# Substitutions in a minibinder against MacB

The target is the bacterial macrolide export ATP-binding/permease protein MacB, modeled as this sequence: MTAPAITTAVAVDCRRVTKEFGSGDTRVLALRGVDLQVNYGEMTLLVGPSGCGKTTLISIIAGLLNPTAGEVKLLGQDLKQLRGGRLVNFRAQNIGFVFQQYNLLPALTAAENACVPLVIKGEYRHAAVKRAKEVLEEVGLGSRANAFPSQLSGGQQQRVAIARALIHQPRLLVCDEPTAALDAQSGQTVMQLITRVAVQHDRAVVVVTHDNRVFNYGDRIVHMVDGRVEKIEQGKQPEGRLETAGVSG

The starting design is a 67-residue minibinder: MSELRKIIRALVFLYMGYGLMKAKRKDDDDNKELAKYILKEAYEIAEDIDNEDVDEEKEEIEKLAKR

Structure prediction before any mutation:
Amino acid sequence: MTAPAITTAVAVDCRRVTKEFGSGDTRVLALRGVDLQVNYGEMTLLVGPSGCGKTTLISIIAGLLNPTAGEVKLLGQDLKQLRGGRLVNFRAQNIGFVFQQYNLLPALTAAENACVPLVIKGEYRHAAVKRAKEVLEEVGLGSRANAFPSQLSGGQQQRVAIARALIHQPRLLVCDEPTAALDAQSGQTVMQLITRVAVQHDRAVVVVTHDNRVFNYGDRIVHMVDGRVEKIEQGKQPEGRLETAGVSG
Amino acid sequence: MSELRKIIRALVFLYMGYGLMKAKRKDDDDNKELAKYILKEAYEIAEDIDNEDVDEEKEEIEKLAKR
């Protein structure tokens, strides 16, 4: 296995990562020694059959769960060295998360949902809402900024979730099955949107998916089986990425 | 939806709420109410989970949601 000639810095570095759930007789080993590097400037797809460990791995990469053993570095920081308020602040500054079914706050409008990461960073709420409306225009929802989630389609809710995940300019975006609850057309639109607005030279994007129709968006495709990385494929120049992506609004 | 995905959703809300409690403007009344709402949402998701594998995360959510 020859190391590729890559000059891109590593955003996520997993070494022999394991994760166990349960205790005693009910113990399950969800990750069995994962080695994986995720680069800035790339979209990495994490794929494999149901139960292979994809969700467990991205939850650790997103700083939401701790590994049982092994080493995880996120954005150059050893996860074990991030504790208490430093970990809270690290996630708030650096990580965005997109869920399969959105995880929007039902009592907040689209703009209010999207703005939360800026309020956490210390912006005035009114200014954060104003910025959120601008970001919602960038994802095609300017006219729906004051709608509540119950008034939005699944695809529209996912665009709000993408806006929320990116508004604080994270260096790592993690997406868990972002198209699985959407019809095919909406799913393609969402993947095109993520590719256009999220993939940047200083950001790593990880997408968990089982849908092989979206494999062409990935710069790398990481195949998992039974809690391990089985192989890593290199993408050809992925479709949907344009040099003008991220142009100012 | 698997129970792992449910607790991940709850943890994200927990960390948003906790982030608001640690933010520069944490003493703003509107921000306090937002944090309470988000933590209540985290608690409600976590309350629906019956899985010992995530007991530590669930306990943390319950502690913070009662503040």

The binder's first helix lies along a largely hydrophobic target surface that includes L64, F97, F99, V116 and I120, with polar residues such as R91, N103 and D176 alongside. Helix 2 covers target L105 to L108, and helix 3 reaches target F21. All structures and outcomes here come from computer prediction, with nothing measured in a laboratory. Each mutant alters the working design, meaning the best binder so far.

1. The mutant modeled here is R9->P, and it appears to impair binding. In helix 1, R9 rests against target F99 and N103 and hydrogen-bonds to N103. Proline keeps both neighbors but loses the bond, and binder I8 leaves target S59. Lacking a backbone NH, proline probably strains the helix.

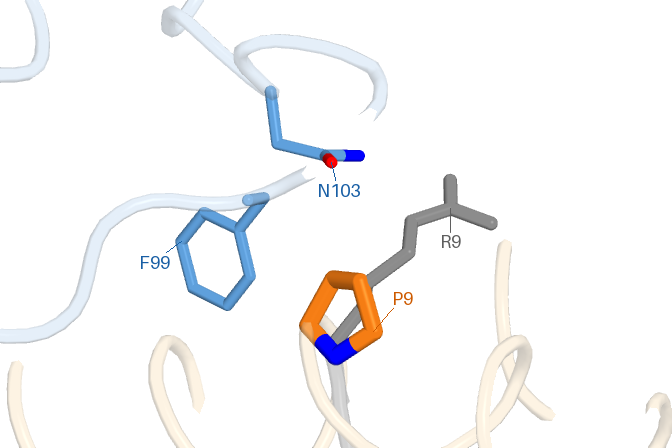
R9->P beside target F99 and N103, with the old side chain gray, the new one orange and the target's residues blue. Dashes in these pictures mark polar contacts in a single prediction; the description keeps to bonds found in a majority of the models.

2. Predicted binding with I8->V/K36->L/D53->E improves, and this becomes the working design. In helix 3, D53 contacts target F21 and G22, whereas the longer E53 forms a salt bridge with target K19, touches L65 and hydrogen-bonds to the N66 backbone. Binder V8 keeps target F97 but loses S59, and position 36 has no consistent contact either way. E53 is a plausible source of the gain, though it is not tested alone.

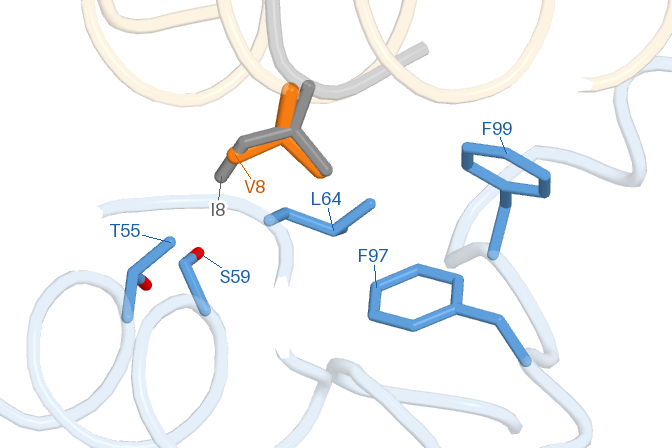
I8->V among target S59, L64, F97 and F99.

3. For R5->K/Y15->F/K22->V, all in helix 1, the prediction is little effect, so the working design stays. K5 keeps the salt bridge to target D176, adds one to E177 and trades a hydrogen bond with T55 for one with Q100. F15 remains against target R91, and position 22 only grazes the target. The substitutions may each be tolerated, or may offset one another.

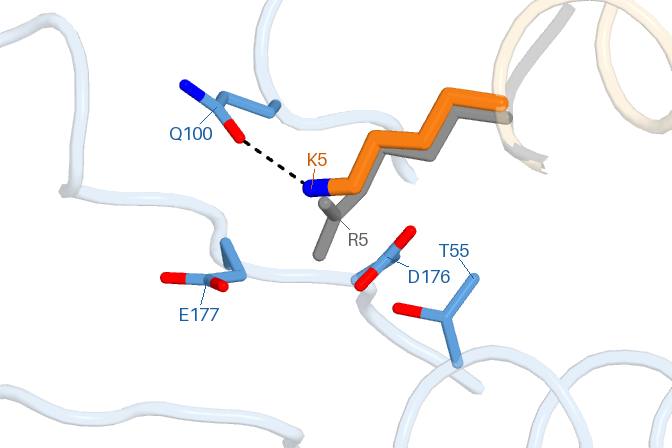
R5->K with target T55, Q100, D176 and E177.

4. When modeled, R9->F/Y37->W appears to impair binding severely. F9 touches target F99 and Q101 instead of N103. In helix 2, W37 keeps target L105 and reaches P106, but gives up L108 and A107, including the hydrogen bond to the A107 backbone. Either new ring could be a poor fit.

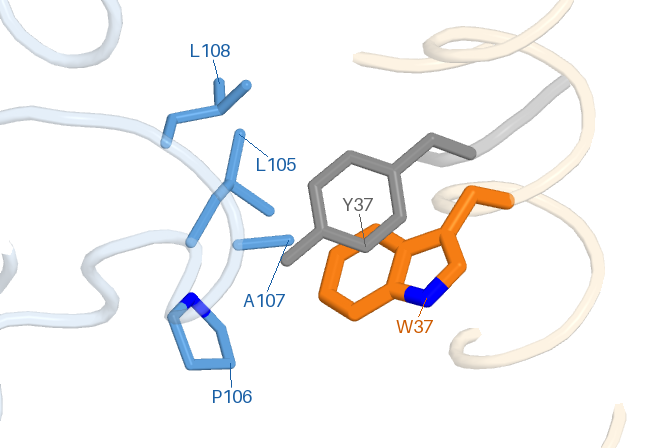
Y37->W against target L105, P106, A107 and L108.

5. Computed binding with R9->H/E53->H worsens sharply. The binder cannot be placed reliably, so its new contacts are unknown. Histidine is mostly uncharged and may reproduce neither the reach of R9 toward target N103 nor the salt bridge from E53 to target K19.

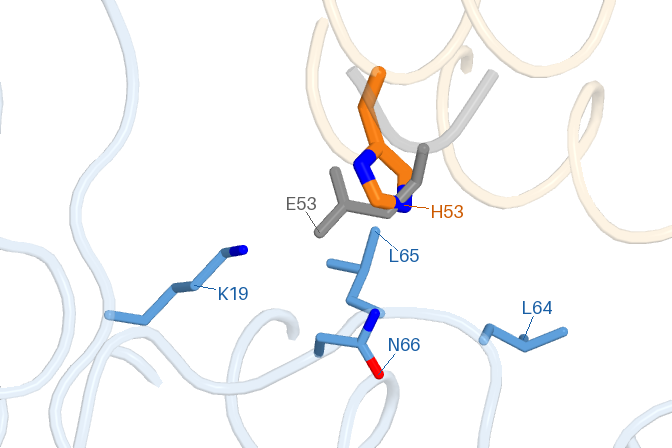
E53->H near target K19, L65 and N66.

6. V12->E is predicted to be favorable and joins the working design. In helix 1, V12 sits against target L64 and F99. Glutamate keeps F99 and forms a salt bridge with target R91, while binder V8 and R9 also pick up F99. The likely lesson is that a hydrophobic patch beside an arginine can suit a side chain with a nonpolar stem and an acidic tip.

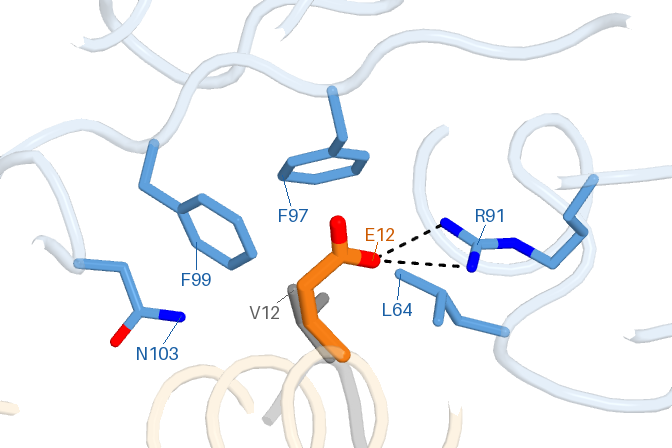
V12->E among target L64, R91 and F99.

7. In the model, R9->Q/D27->K appears to leave binding about the same, and it is not kept. Q9 still lies against target F99 and N103 without the hydrogen bond, and loop residue 27 lets go of target Y124. Neither lost interaction seems essential, and a flexible polar side chain may be enough at position 9.

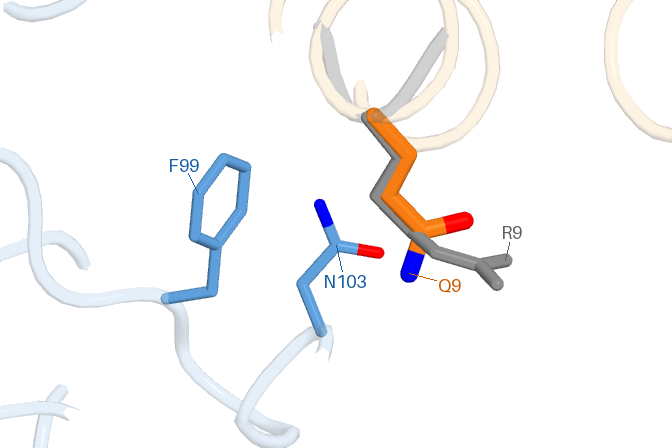
R9->Q beside target F99 and N103.

8. Predicted binding with F13->L/G19->F/N51->F falls steeply, leaving no dependable bound structure. In the working design, F13 contacts target N103 and L105, G19 skims target V88 and I120, and loop residue N51 brushes target F21. A ring in place of glycine could crowd helix 1 off the surface, but this mutant cannot separate the causes.

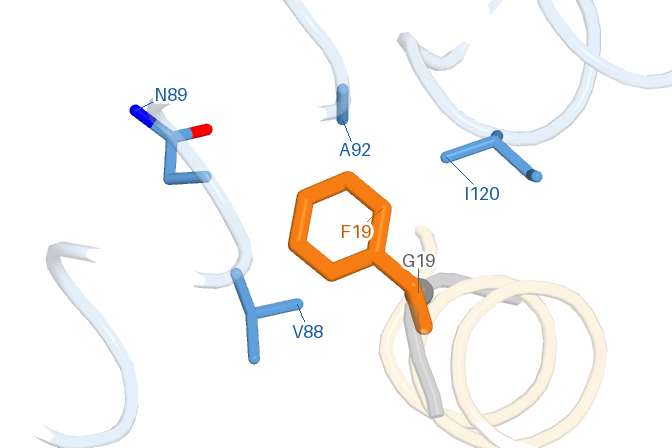
G19->F near target V88, N89, A92 and I120.

9. R5->N/L20->F/E53->N is computed to be strongly unfavorable, and the binder's placement becomes uncertain. The asparagines remove the charges that pair with target D176 and K19. Phenylalanine adds bulk where L20 meets target V119 and I120. Any of these could contribute.

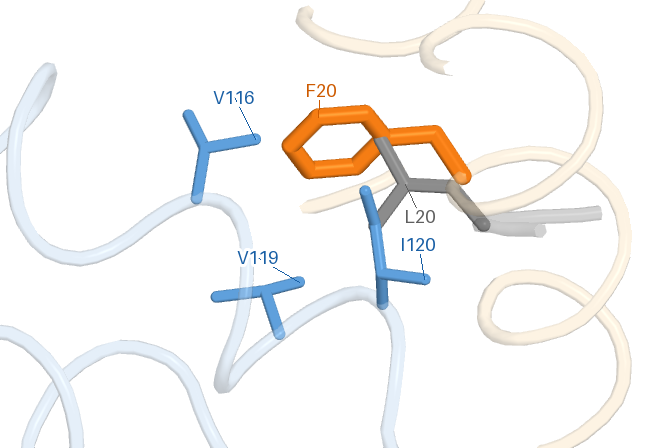
L20->F beside target V116, V119 and I120.

10. Here the modeled mutant is L11->W/E12->R/E60->D, and it appears to weaken binding greatly. No trustworthy complex emerges. R12 would put a positive charge beside target R91, so repulsion is a reasonable guess, although W11 might also crowd target L64. In the working design, helix 3 residue E60 has only marginal contact with target G84.

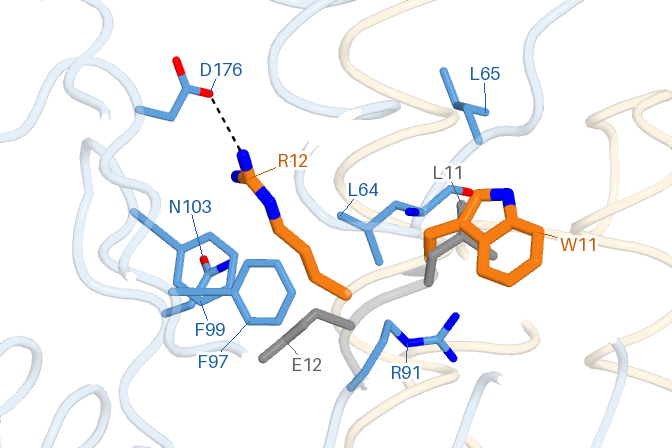
L11->W/E12->R with target L64, L65, R91 and F99.

11. Binding with L4->K/R9->Y/L34->A is predicted to worsen greatly, with no reliable arrangement to inspect. K4 brings a charge where leucine nestles against target F21, T55 and T56. Y9 puts a rigid ring near target N103, and A34 shortens a helix 2 side chain that reaches target L108. Each is a plausible cost.

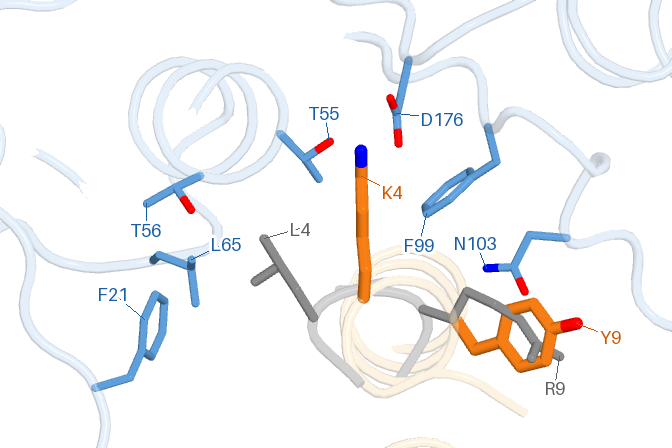
L4->K/R9->Y laid onto the earlier design's pose, near target F21, T55, T56, F99 and N103.

12. F13->L alone has essentially no predicted effect and is not adopted here. Leucine keeps the contact with target N103 and loses L105. The aromatic ring therefore seems dispensable, which points toward the other substitutions in mutant 8 as the source of its drop.

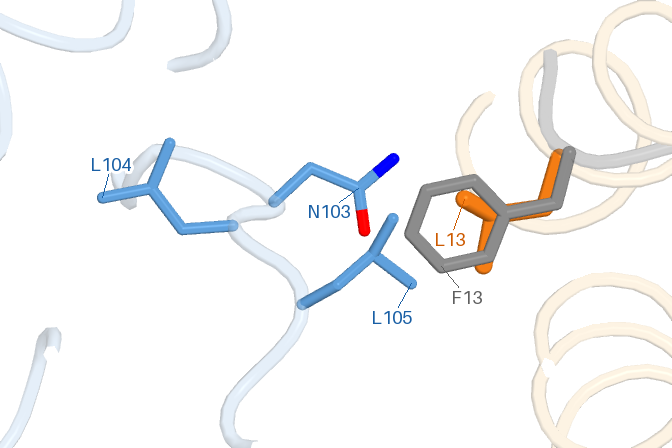
F13->L beside target N103, L104 and L105.

13. Modeled together, F13->L/Y15->K appears to enhance binding, and both enter the working design. Comparison with mutant 12 credits K15, at least alongside L13. This helix 1 lysine keeps target L64 and R91 but loses L87 and V88, while in the binder's loop A23 regains target I120 and R25 hydrogen-bonds to target Y124. The binder may settle differently, but the lysine's own contacts do not explain the gain.

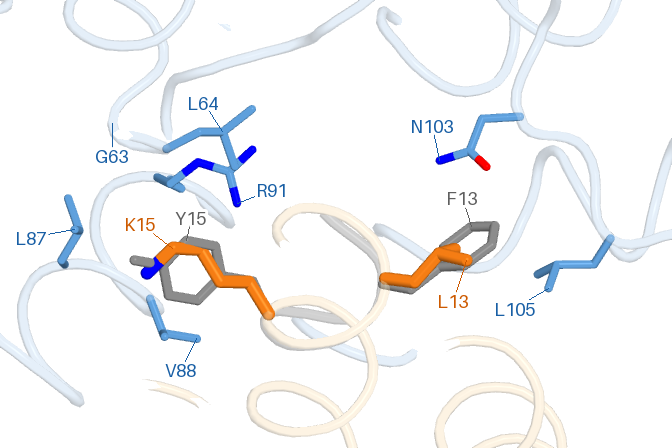
F13->L/Y15->K with target L64, V88, R91, N103 and L105.

14. Predicted binding with M16->F/A23->S/D55->K holds, and the working design is unchanged. Like methionine, F16 in helix 1 sits among target V116, I120 and R164. S23 keeps target I120, and position 55 makes no lasting contact. Added contacts elsewhere, including binder K24 with target G122, bring no net benefit.

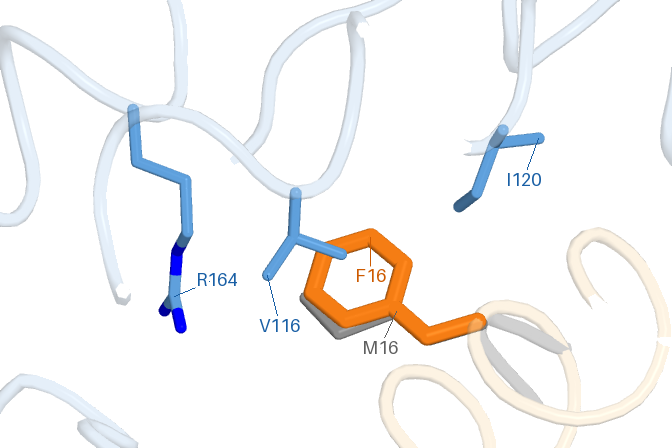
M16->F among target V116, I120 and R164.

15. For L11->S/M16->F/V54->I, the prediction is strongly unfavorable. S11 still touches target L64 but offers much less nonpolar surface, and F16 keeps methionine's neighbors. In helix 3, I54 gains target F21 while E53 loses target K19 and L65. Poorer packing at position 11 or a shift of helix 3 could be responsible.

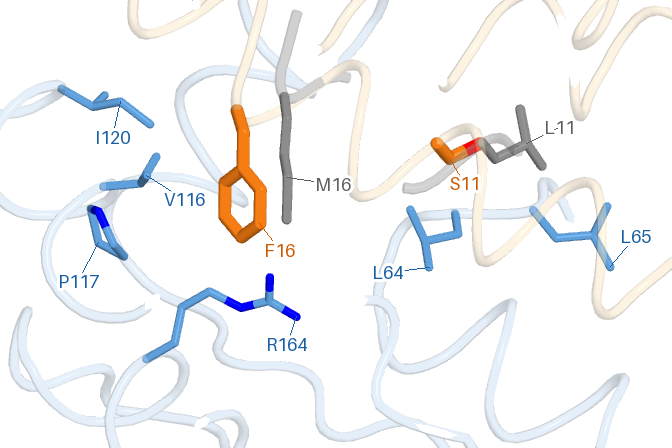
L11->S/M16->F with target L64, V116, I120 and R164.

16. The model of R9->L/R25->W suggests greatly impaired binding. L9 touches target F99 and N103 without a hydrogen bond, and W25 loses the arginine's hold on target Y124. Binder L13, M16 and E41 also lose contacts, suggesting a wider loosening that cannot be assigned to either substitution alone.

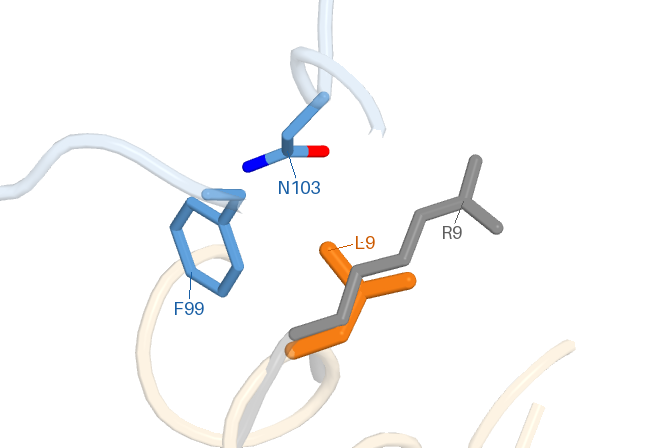
R9->L beside target F99 and N103.

17. Computed binding with M16->F alone holds, so methionine stays. The ring meets the same target V116, I120 and R164, and this site seems to accept either large hydrophobic side chain. The drop in mutant 15 thus probably involves L11->S, V54->I or both.

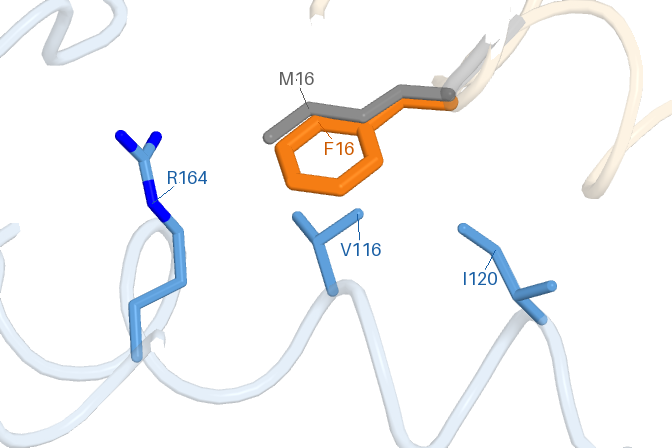
M16->F against target V116, I120 and R164.

The best design overall is mutant 13, which carries I8->V/V12->E/F13->L/Y15->K/K36->L/D53->E. It is predicted to bind far better than the start, through a confidently modeled interface.

Its sequence is: MSELRKIVRALELLKMGYGLMKAKRKDDDDNKELALYILKEAYEIAEDIDNEEVDEEKEEIEKLAKR

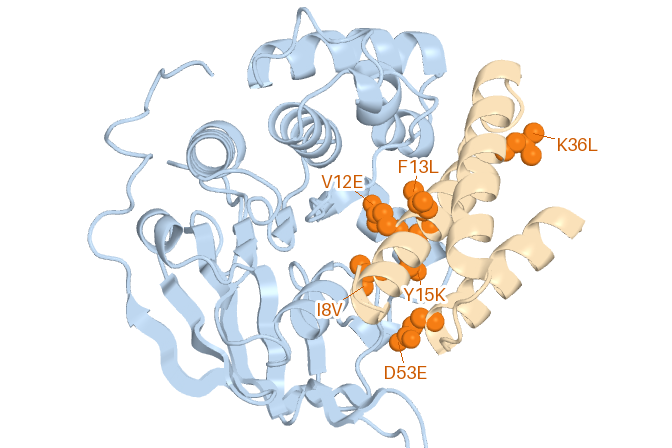
The whole final complex, with the target pale blue, the binder pale orange and side chains that differ from the start as orange spheres.

The predictions favor a binder whose first helix combines hydrophobic packing with well-placed charges. Nonpolar L4, V8, L11, M16 and L20 follow the target surface from F21 to I120, and position 16 also accepts phenylalanine. The best-supported gains are glutamate at 12, facing target R91, and lysine at 15. Position 13 takes leucine or phenylalanine, position 5 seems suited to a positive charge near target D176, and position 9 to a flexible polar residue near target N103. Beyond helix 1, the favored design keeps R25 on target Y124, L34 and Y37 on the patch around target L108, and E53 paired with target K19.

The predictions argue against proline at 9. Less certainly, because these substitutions come only in combination, they disfavor rings or leucine at 9, a positive charge at 4 or 12, serine at 11, loss of the acid at 53, and bulkier aromatic side chains at 11, 19, 20, 25 or 37.